The target is the MD-2-related lipid-recognition domain-containing protein from Annelida.

Target sequence: VKRVVIPGCETTDICILTRGHNASFEIDFIPSETVSSATAVVHGIIDHIPVPFGIDNPNACVKSGLTCPLEAGKFYTYTTTLFIKEQYPALRLIVKWELQDSAKKDILCILLGAEIR

Starting minibinder sequence: NFFEEAEELFEKFENNPELLKSSEASRIFARLFQLLGQMLDKYENSPEVEEYVEEFEELYREFRRLR

This is the structural model for those sequences.
Amino acid sequence: VKRVVIPGCETTDICILTRGHNASFEIDFIPSETVSSATAVVHGIIDHIPVPFGIDNPNACVKSGLTCPLEAGKFYTYTTTLFIKEQYPALRLIVKWELQDSAKKDILCILLGAEIR
Amino acid sequence: NFFEEAEELFEKFENNPELLKSSEASRIFARLFQLLGQMLDKYENSPEVEEYVEEFEELYREFRRLR
């Protein structure tokens, strides 16, 4: 991972996720191997325990700024959007966002401190 | 049933307030968080789910205060 861009969160350790709004993410990376498929896997970590979190589009090869296959050594930008439901509990958590290949090996993994408001 | 499991987990804290100080509380909160997410996915704008979310927030805030 070369860079993570989250509009409104570039300068802080904790990103504010506002209920009722979308949160957008851009992740710049250079894969070390050819990637034929990529699946987004997301967890919300509360008090050190990861909780699986479903997203609308887990297929990172479509509608995410990527077209598979990805070439090793080339620069790519993964983009994604997460809608924060109005009724979610307000709390601080760590968001773990992974892109995994077909063998469930991480292509990238980011950890983001967040607070749902 | 999501509601029955959530009620059982909240009841554990009611029956043993000292549980909030233990490491087991973390597992209970993680399961509750997952259940609430599943309820919110299935039951949009439910007042009953909203009450569970509020109870979770109060207990989790207390848990964090004690840590």

All structures and binding outcomes here are computed predictions, not experimental measurements.

## Trial 1: A30->H

Is binding better after the binder substitution A30->H, or not?

Result: Not. It is predicted to be far worse. Binder A30, in helix 3, rests against target I49, while the histidine variant has no reliable bound structure. The ring probably needs more room than this spot offers.

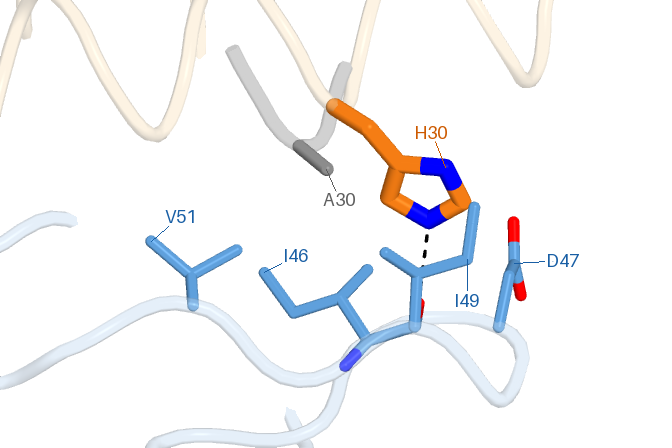
A30->H near target I46, D47, I49 and V51, with the old side chain gray, the new one orange and target residues blue. These views use one predicted model apiece and draw its polar contacts as dashes; only those that persist from model to model count as bonds in the text.

## Trial 2: L40->I

Is the L40->I variant worth synthesizing if the goal is tighter binding?

Result: Yes, likely worth it, as predicted binding improves. In helix 3, binder L40 touches target Q87 and Y88. Isoleucine keeps both and adds target K85, perhaps because branching nearer the backbone fits this loop better. This becomes the best design so far.

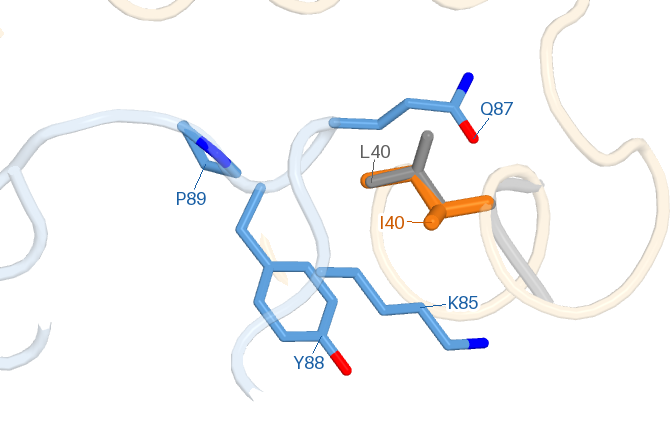
L40->I beside target K85, Q87, Y88 and P89.

## Trial 3: S26->K + Q34->L + N45->S

How would S26->K + Q34->L + N45->S change the binder's engagement with the target?

Result: It weakens predicted engagement. Binder K26 still touches target D47 but loses serine's hydrogen bond and forms no salt bridge. Binder L34 stays against target V51, and S45 still hydrogen-bonds to target Q87. The lost bond is a plausible cause, though no substitution is tested alone.

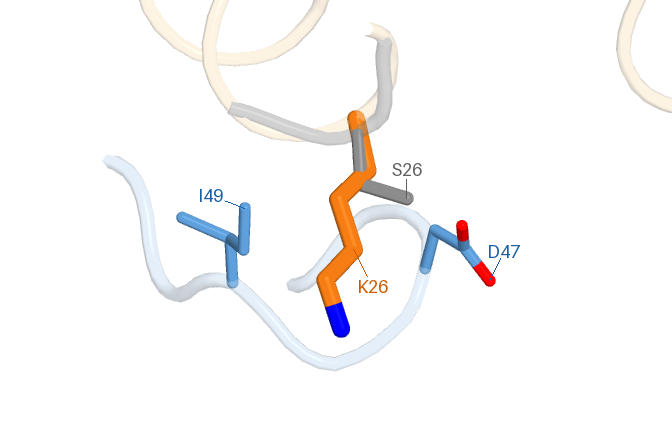
S26->K beside target D47 and I49.

## Trial 4: A30->E + E50->F + F56->I

If the binder carried A30->E + E50->F + F56->I, would binding get stronger?

Result: No, it is expected to weaken greatly, and no convincing complex emerges. In the best design so far, binder A30 meets target I46 and I49, F56 meets target P89 and L91, and E50 only grazes target Q87. A charge against the isoleucines could be costly, as could losing the ring at 56.

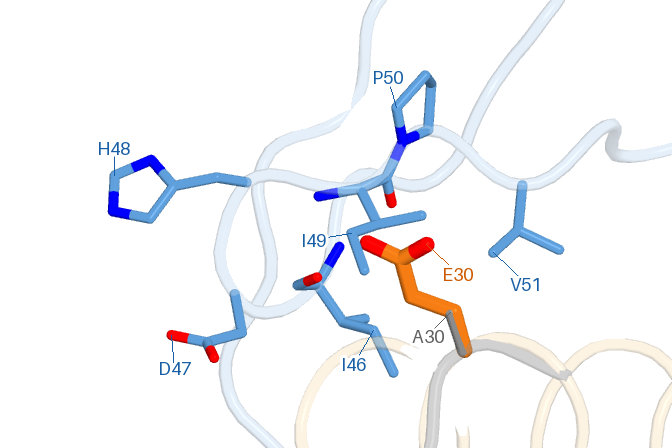
A30->E, overlaid on the earlier design's pose, near target I46, I49 and V51.

## Trial 5: A30->F

If the A30->F variant were made, would it lose grip on the target?

Result: Yes, its modelled grip loosens sharply, leaving its placement uncertain. Phenylalanine is hydrophobic, like target I46 and I49, so the likely problem is size: a ring replacing a methyl group could push helix 3 away.

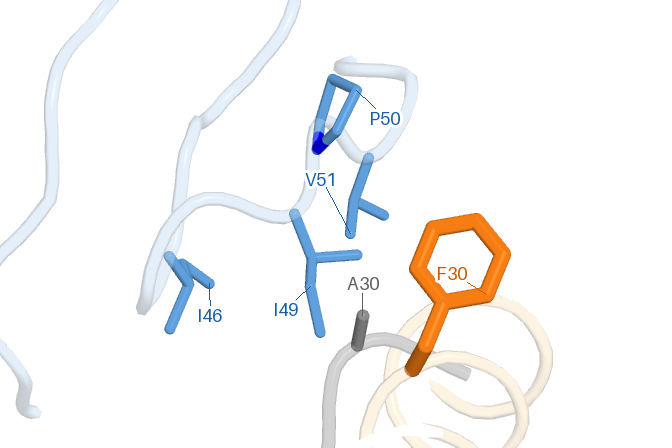
A30->F near target I46, I49, P50 and V51.

## Trial 6: R27->H + F56->R + F63->H

Is binding better after R27->H + F56->R + F63->H, or not?

Result: Not. The prediction is far worse, with no dependable binding arrangement. Binder R27 and F63 previously lie against target I49 and D47, respectively. Arginine at 56 would bring charge to nonpolar target P89 and L91, a likely mismatch, but any of the three may contribute.

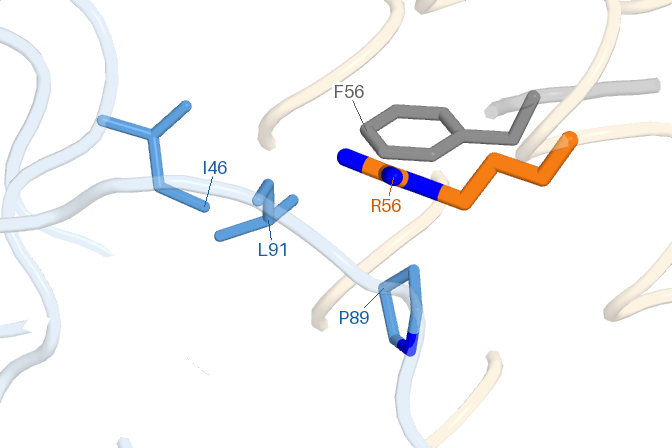
F56->R near target I46, P89 and L91.

## Trial 7: A30->Q + V53->Y + R64->Y

Is A30->Q + V53->Y + R64->Y worth synthesizing for tighter binding?

Result: No, it is predicted to bind far worse, and its contacts cannot be trusted. It enlarges binder A30 and also V53, which sits on target P89, while removing the charge that pairs binder R64 with target D47. Crowding and the lost salt bridge are both plausible causes.

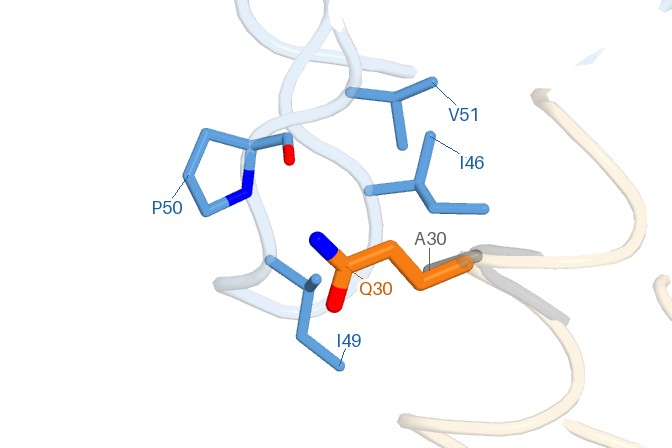
A30->Q, overlaid on the earlier design's pose, near target I46, I49 and V51.

## Trial 8: V49->A + F56->L + R64->Y

How would V49->A + F56->L + R64->Y change engagement?

Result: It greatly weakens computed engagement, leaving no clear docking position. All three lie in binder helix 4. V49 only brushes target Q87, so the likelier costs are reduced packing on target P89 and L91 and the missing salt bridge to target D47.

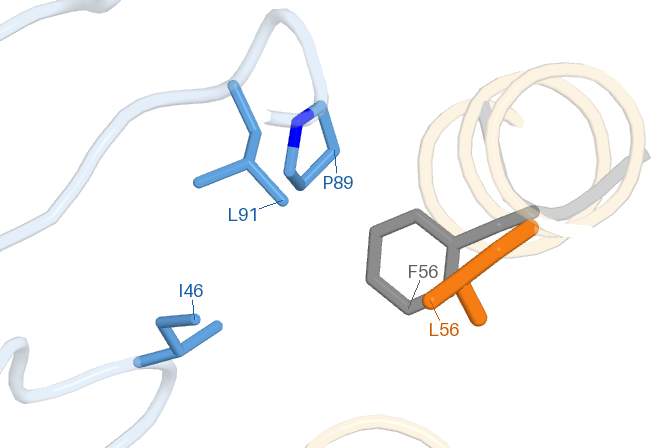
F56->L near target I46, P89 and L91.

## Trial 9: R27->Q + F33->N + F63->M

If the binder carried R27->Q + F33->N + F63->M, would binding get stronger?

Result: No, predicted binding falls steeply, without a credible complex. Binder F33 reaches from helix 3 to target I46, V51, P89, L91 and L93. Small, polar asparagine probably cannot cover this hydrophobic patch, although the other substitutions may also disturb packing on target I49 and D47.

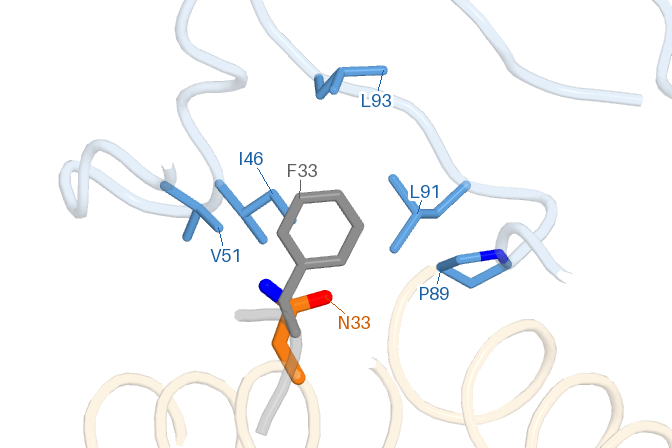
F33->N among target I46, V51, P89, L91 and L93.

## Trial 10: A30->S + I40->M + S46->A

Would the A30->S + I40->M + S46->A variant lose grip?

Result: Yes, its predicted grip is far looser and its bound position unresolved. Binder S46 scarcely reaches target Q87. More plausibly, the cost lies in a hydroxyl beside target I46 and I49, or in flexible methionine replacing isoleucine against target K85, Q87 and Y88.

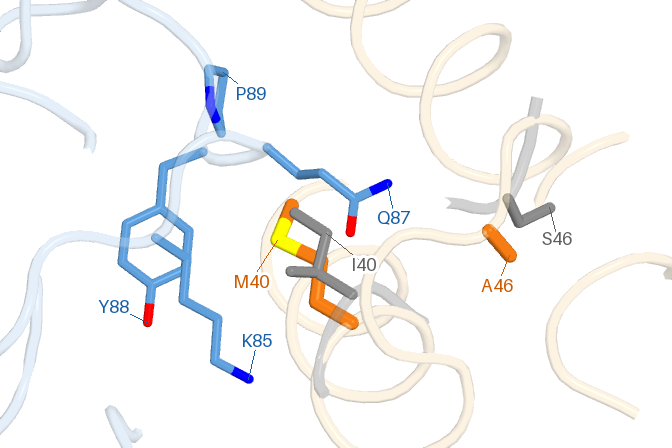
I40->M + S46->A near target K85, Q87, Y88 and P89.

## Trial 11: D41->V

Is binding better after D41->V, or not?

Result: Not. It is predicted to be worse. Binder D41, in helix 3, forms a salt bridge with target K85. Valine still touches that lysine but cannot pair with its charge, suggesting that packing alone is a poorer substitute.

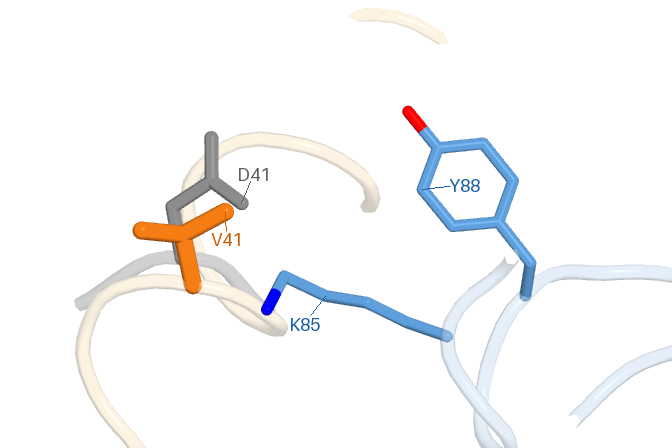
D41->V beside target K85 and Y88.

## Trial 12: F33->I + Q34->Y + V53->Q

Is F33->I + Q34->Y + V53->Q worth making for tighter binding?

Result: No, expected binding is far worse, and no trustworthy structure results. The binder loses its ring on the hydrophobic patch, gains bulk beside target V51 and puts a polar amide by target P89. Each could hurt, and their effects cannot be separated.

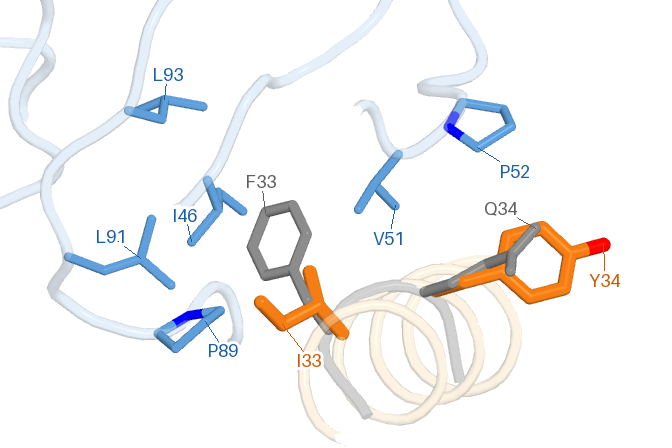
F33->I + Q34->Y near target I46, V51, P52, P89, L91 and L93.

## Trial 13: V53->F

How would V53->F change engagement?

Result: It severely weakens modelled engagement. Binder V53 fits against target P89, whereas the variant finds no settled position. Both side chains are hydrophobic, so there is probably too little space for a ring between helix 4 and the target loop.

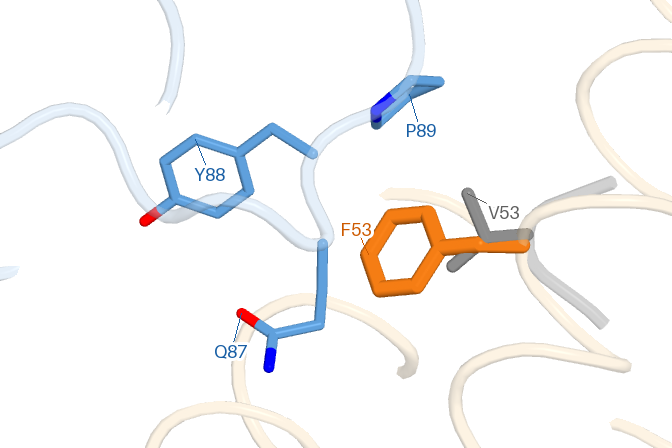
V53->F beside target Q87, Y88 and P89.

## Trial 14: S26->G + V53->L + F56->L

With S26->G + V53->L + F56->L, would binding get stronger?

Result: No, it is predicted to become much weaker, with no reliable complex. Glycine removes the hydroxyl at the contact with target D47 and may loosen helix 3. The leucines keep the surface facing target P89 hydrophobic but may give it the wrong shape.

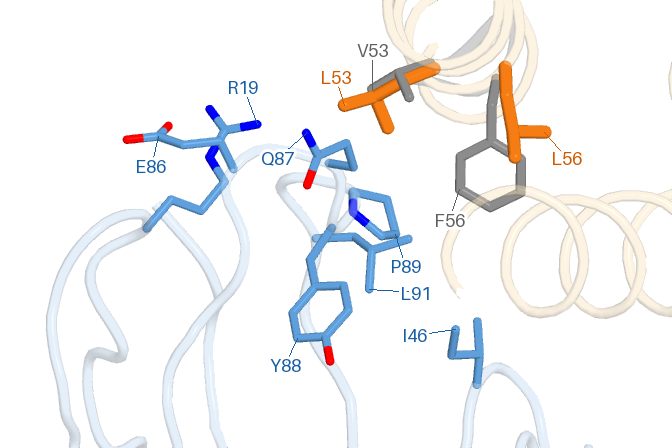
V53->L + F56->L near target Q87, Y88, P89 and L91.

## Trial 15: G37->L + E44->P + N45->D

Would the G37->L + E44->P + N45->D variant lose grip?

Result: No, its predicted grip tightens, making it the best design so far. Binder G37 has no lasting contact, but leucine reaches from helix 3 to target F53 and Y88. Binder loop residues P44 and D45 only skim target Q87, and the backbone hydrogen bond from position 45 disappears.

Binder A30 also loses contact with target I46, and F33 with target L91. The new packing against aromatic rings plausibly outweighs these losses, though the loop substitutions may help too.

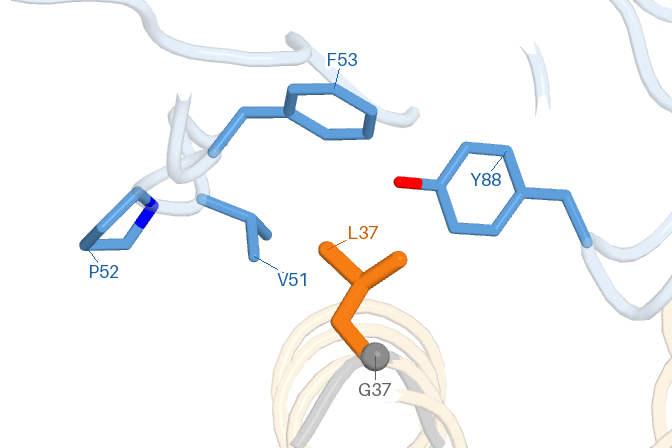
G37->L near target V51, P52, F53 and Y88.

## Trial 16: Q34->E + E48->R + R64->K

Is binding better after Q34->E + E48->R + R64->K, or not?

Result: Better, yes, in the prediction, and this becomes the best design so far. Binder E34 still touches target V51, K64 keeps the salt bridge to target D47, and position 48 still has no regular partner. Elsewhere, binder P44 gains a backbone hydrogen bond to target Q87. That may help, but the substituted residues' own contacts do not explain the gain.

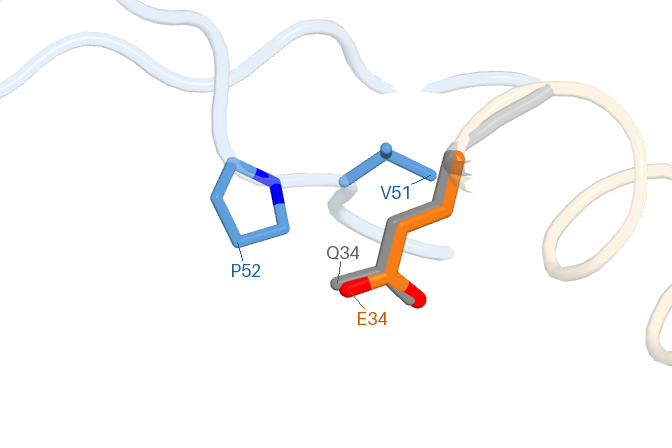
Q34->E beside target V51 and P52.

## Trial 17: E11->G + E50->A + Y60->F

Is E11->G + E50->A + Y60->F worth synthesizing for tighter binding?

Result: Probably not; predicted binding looks about the same, so it is not kept. Binder positions 11 and 50 make no sustained contact before or after. Binder F60 lies on target L91 as tyrosine does, suggesting that the hydroxyl adds little.

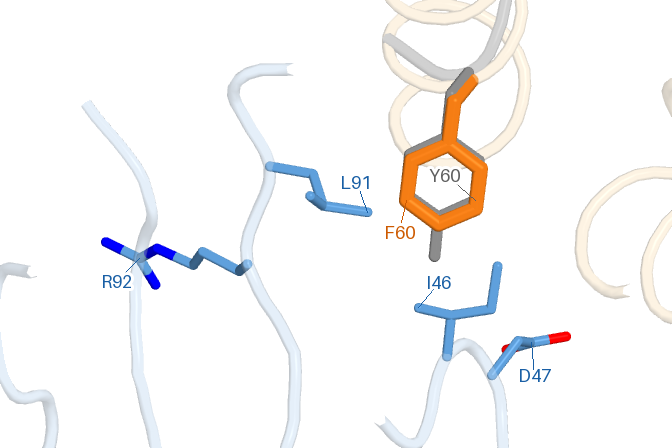
Y60->F near target I46, D47, L91 and R92.

## Trial 18: F3->M + E18->S + L59->R

How would F3->M + E18->S + L59->R change engagement?

Result: It leaves computed engagement essentially unchanged and is not carried forward. These positions, in binder helices 1, 2 and 4, have no persistent target contact in either form, which probably explains their tolerance.

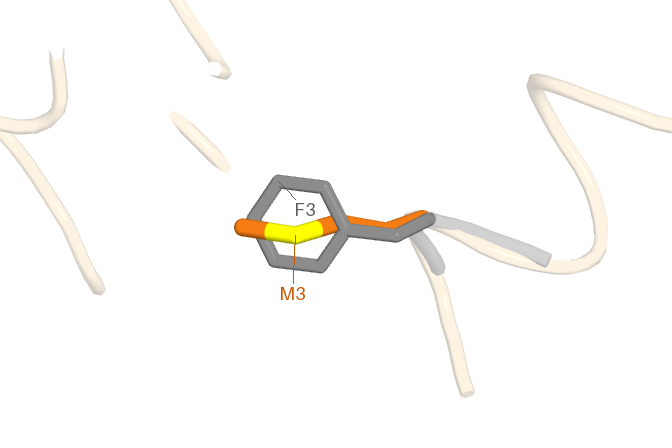
F3->M, with no target residue close enough to draw.

## The final design

The best design overall comes from trial 16 and is predicted to bind far better than the start, with a confidently modelled interface. It carries Q34->E + G37->L + L40->I + E44->P + N45->D + E48->R + R64->K.

Final sequence: NFFEEAEELFEKFENNPELLKSSEASRIFARLFELLLQMIDKYPDSPRVEEYVEEFEELYREFKRLR

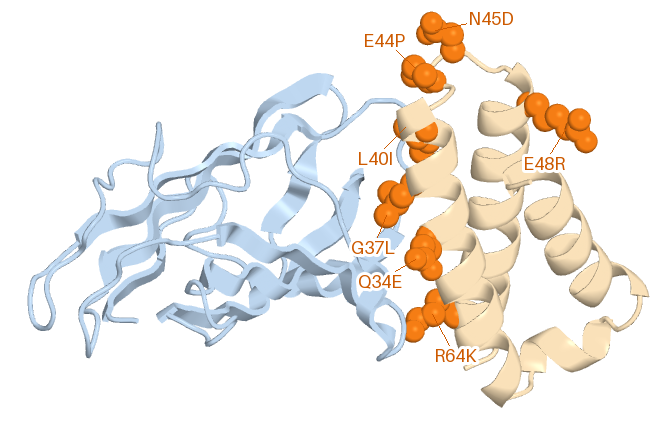
The final complex, with the target pale blue, the binder pale orange and side chains that differ from the start as orange spheres.

## What does this target want from a binder?

The predictions favor a closely fitted hydrophobic face on helices 3 and 4. That means tiny alanine at 30 against target I46 and I49, compact valine at 53 on target P89, and aromatic rings at 33, 56 and 60 across the patch around target P89 and L91. Isoleucine is preferred to leucine at 40. Leucine at 37, reaching target F53 and Y88, belongs to a favorable combination.

Around this face, the favored designs keep polar partners: binder D41 with target K85, binder E57 with target R19, and binder S26, K64 and R67 with target D47. Of these, only D41 is tested alone.

The predictions argue most clearly against bulk at 30 or 53 and against removing the charge at 41. Replacing F33 or F56 also looks risky, although that evidence comes only from combined substitutions.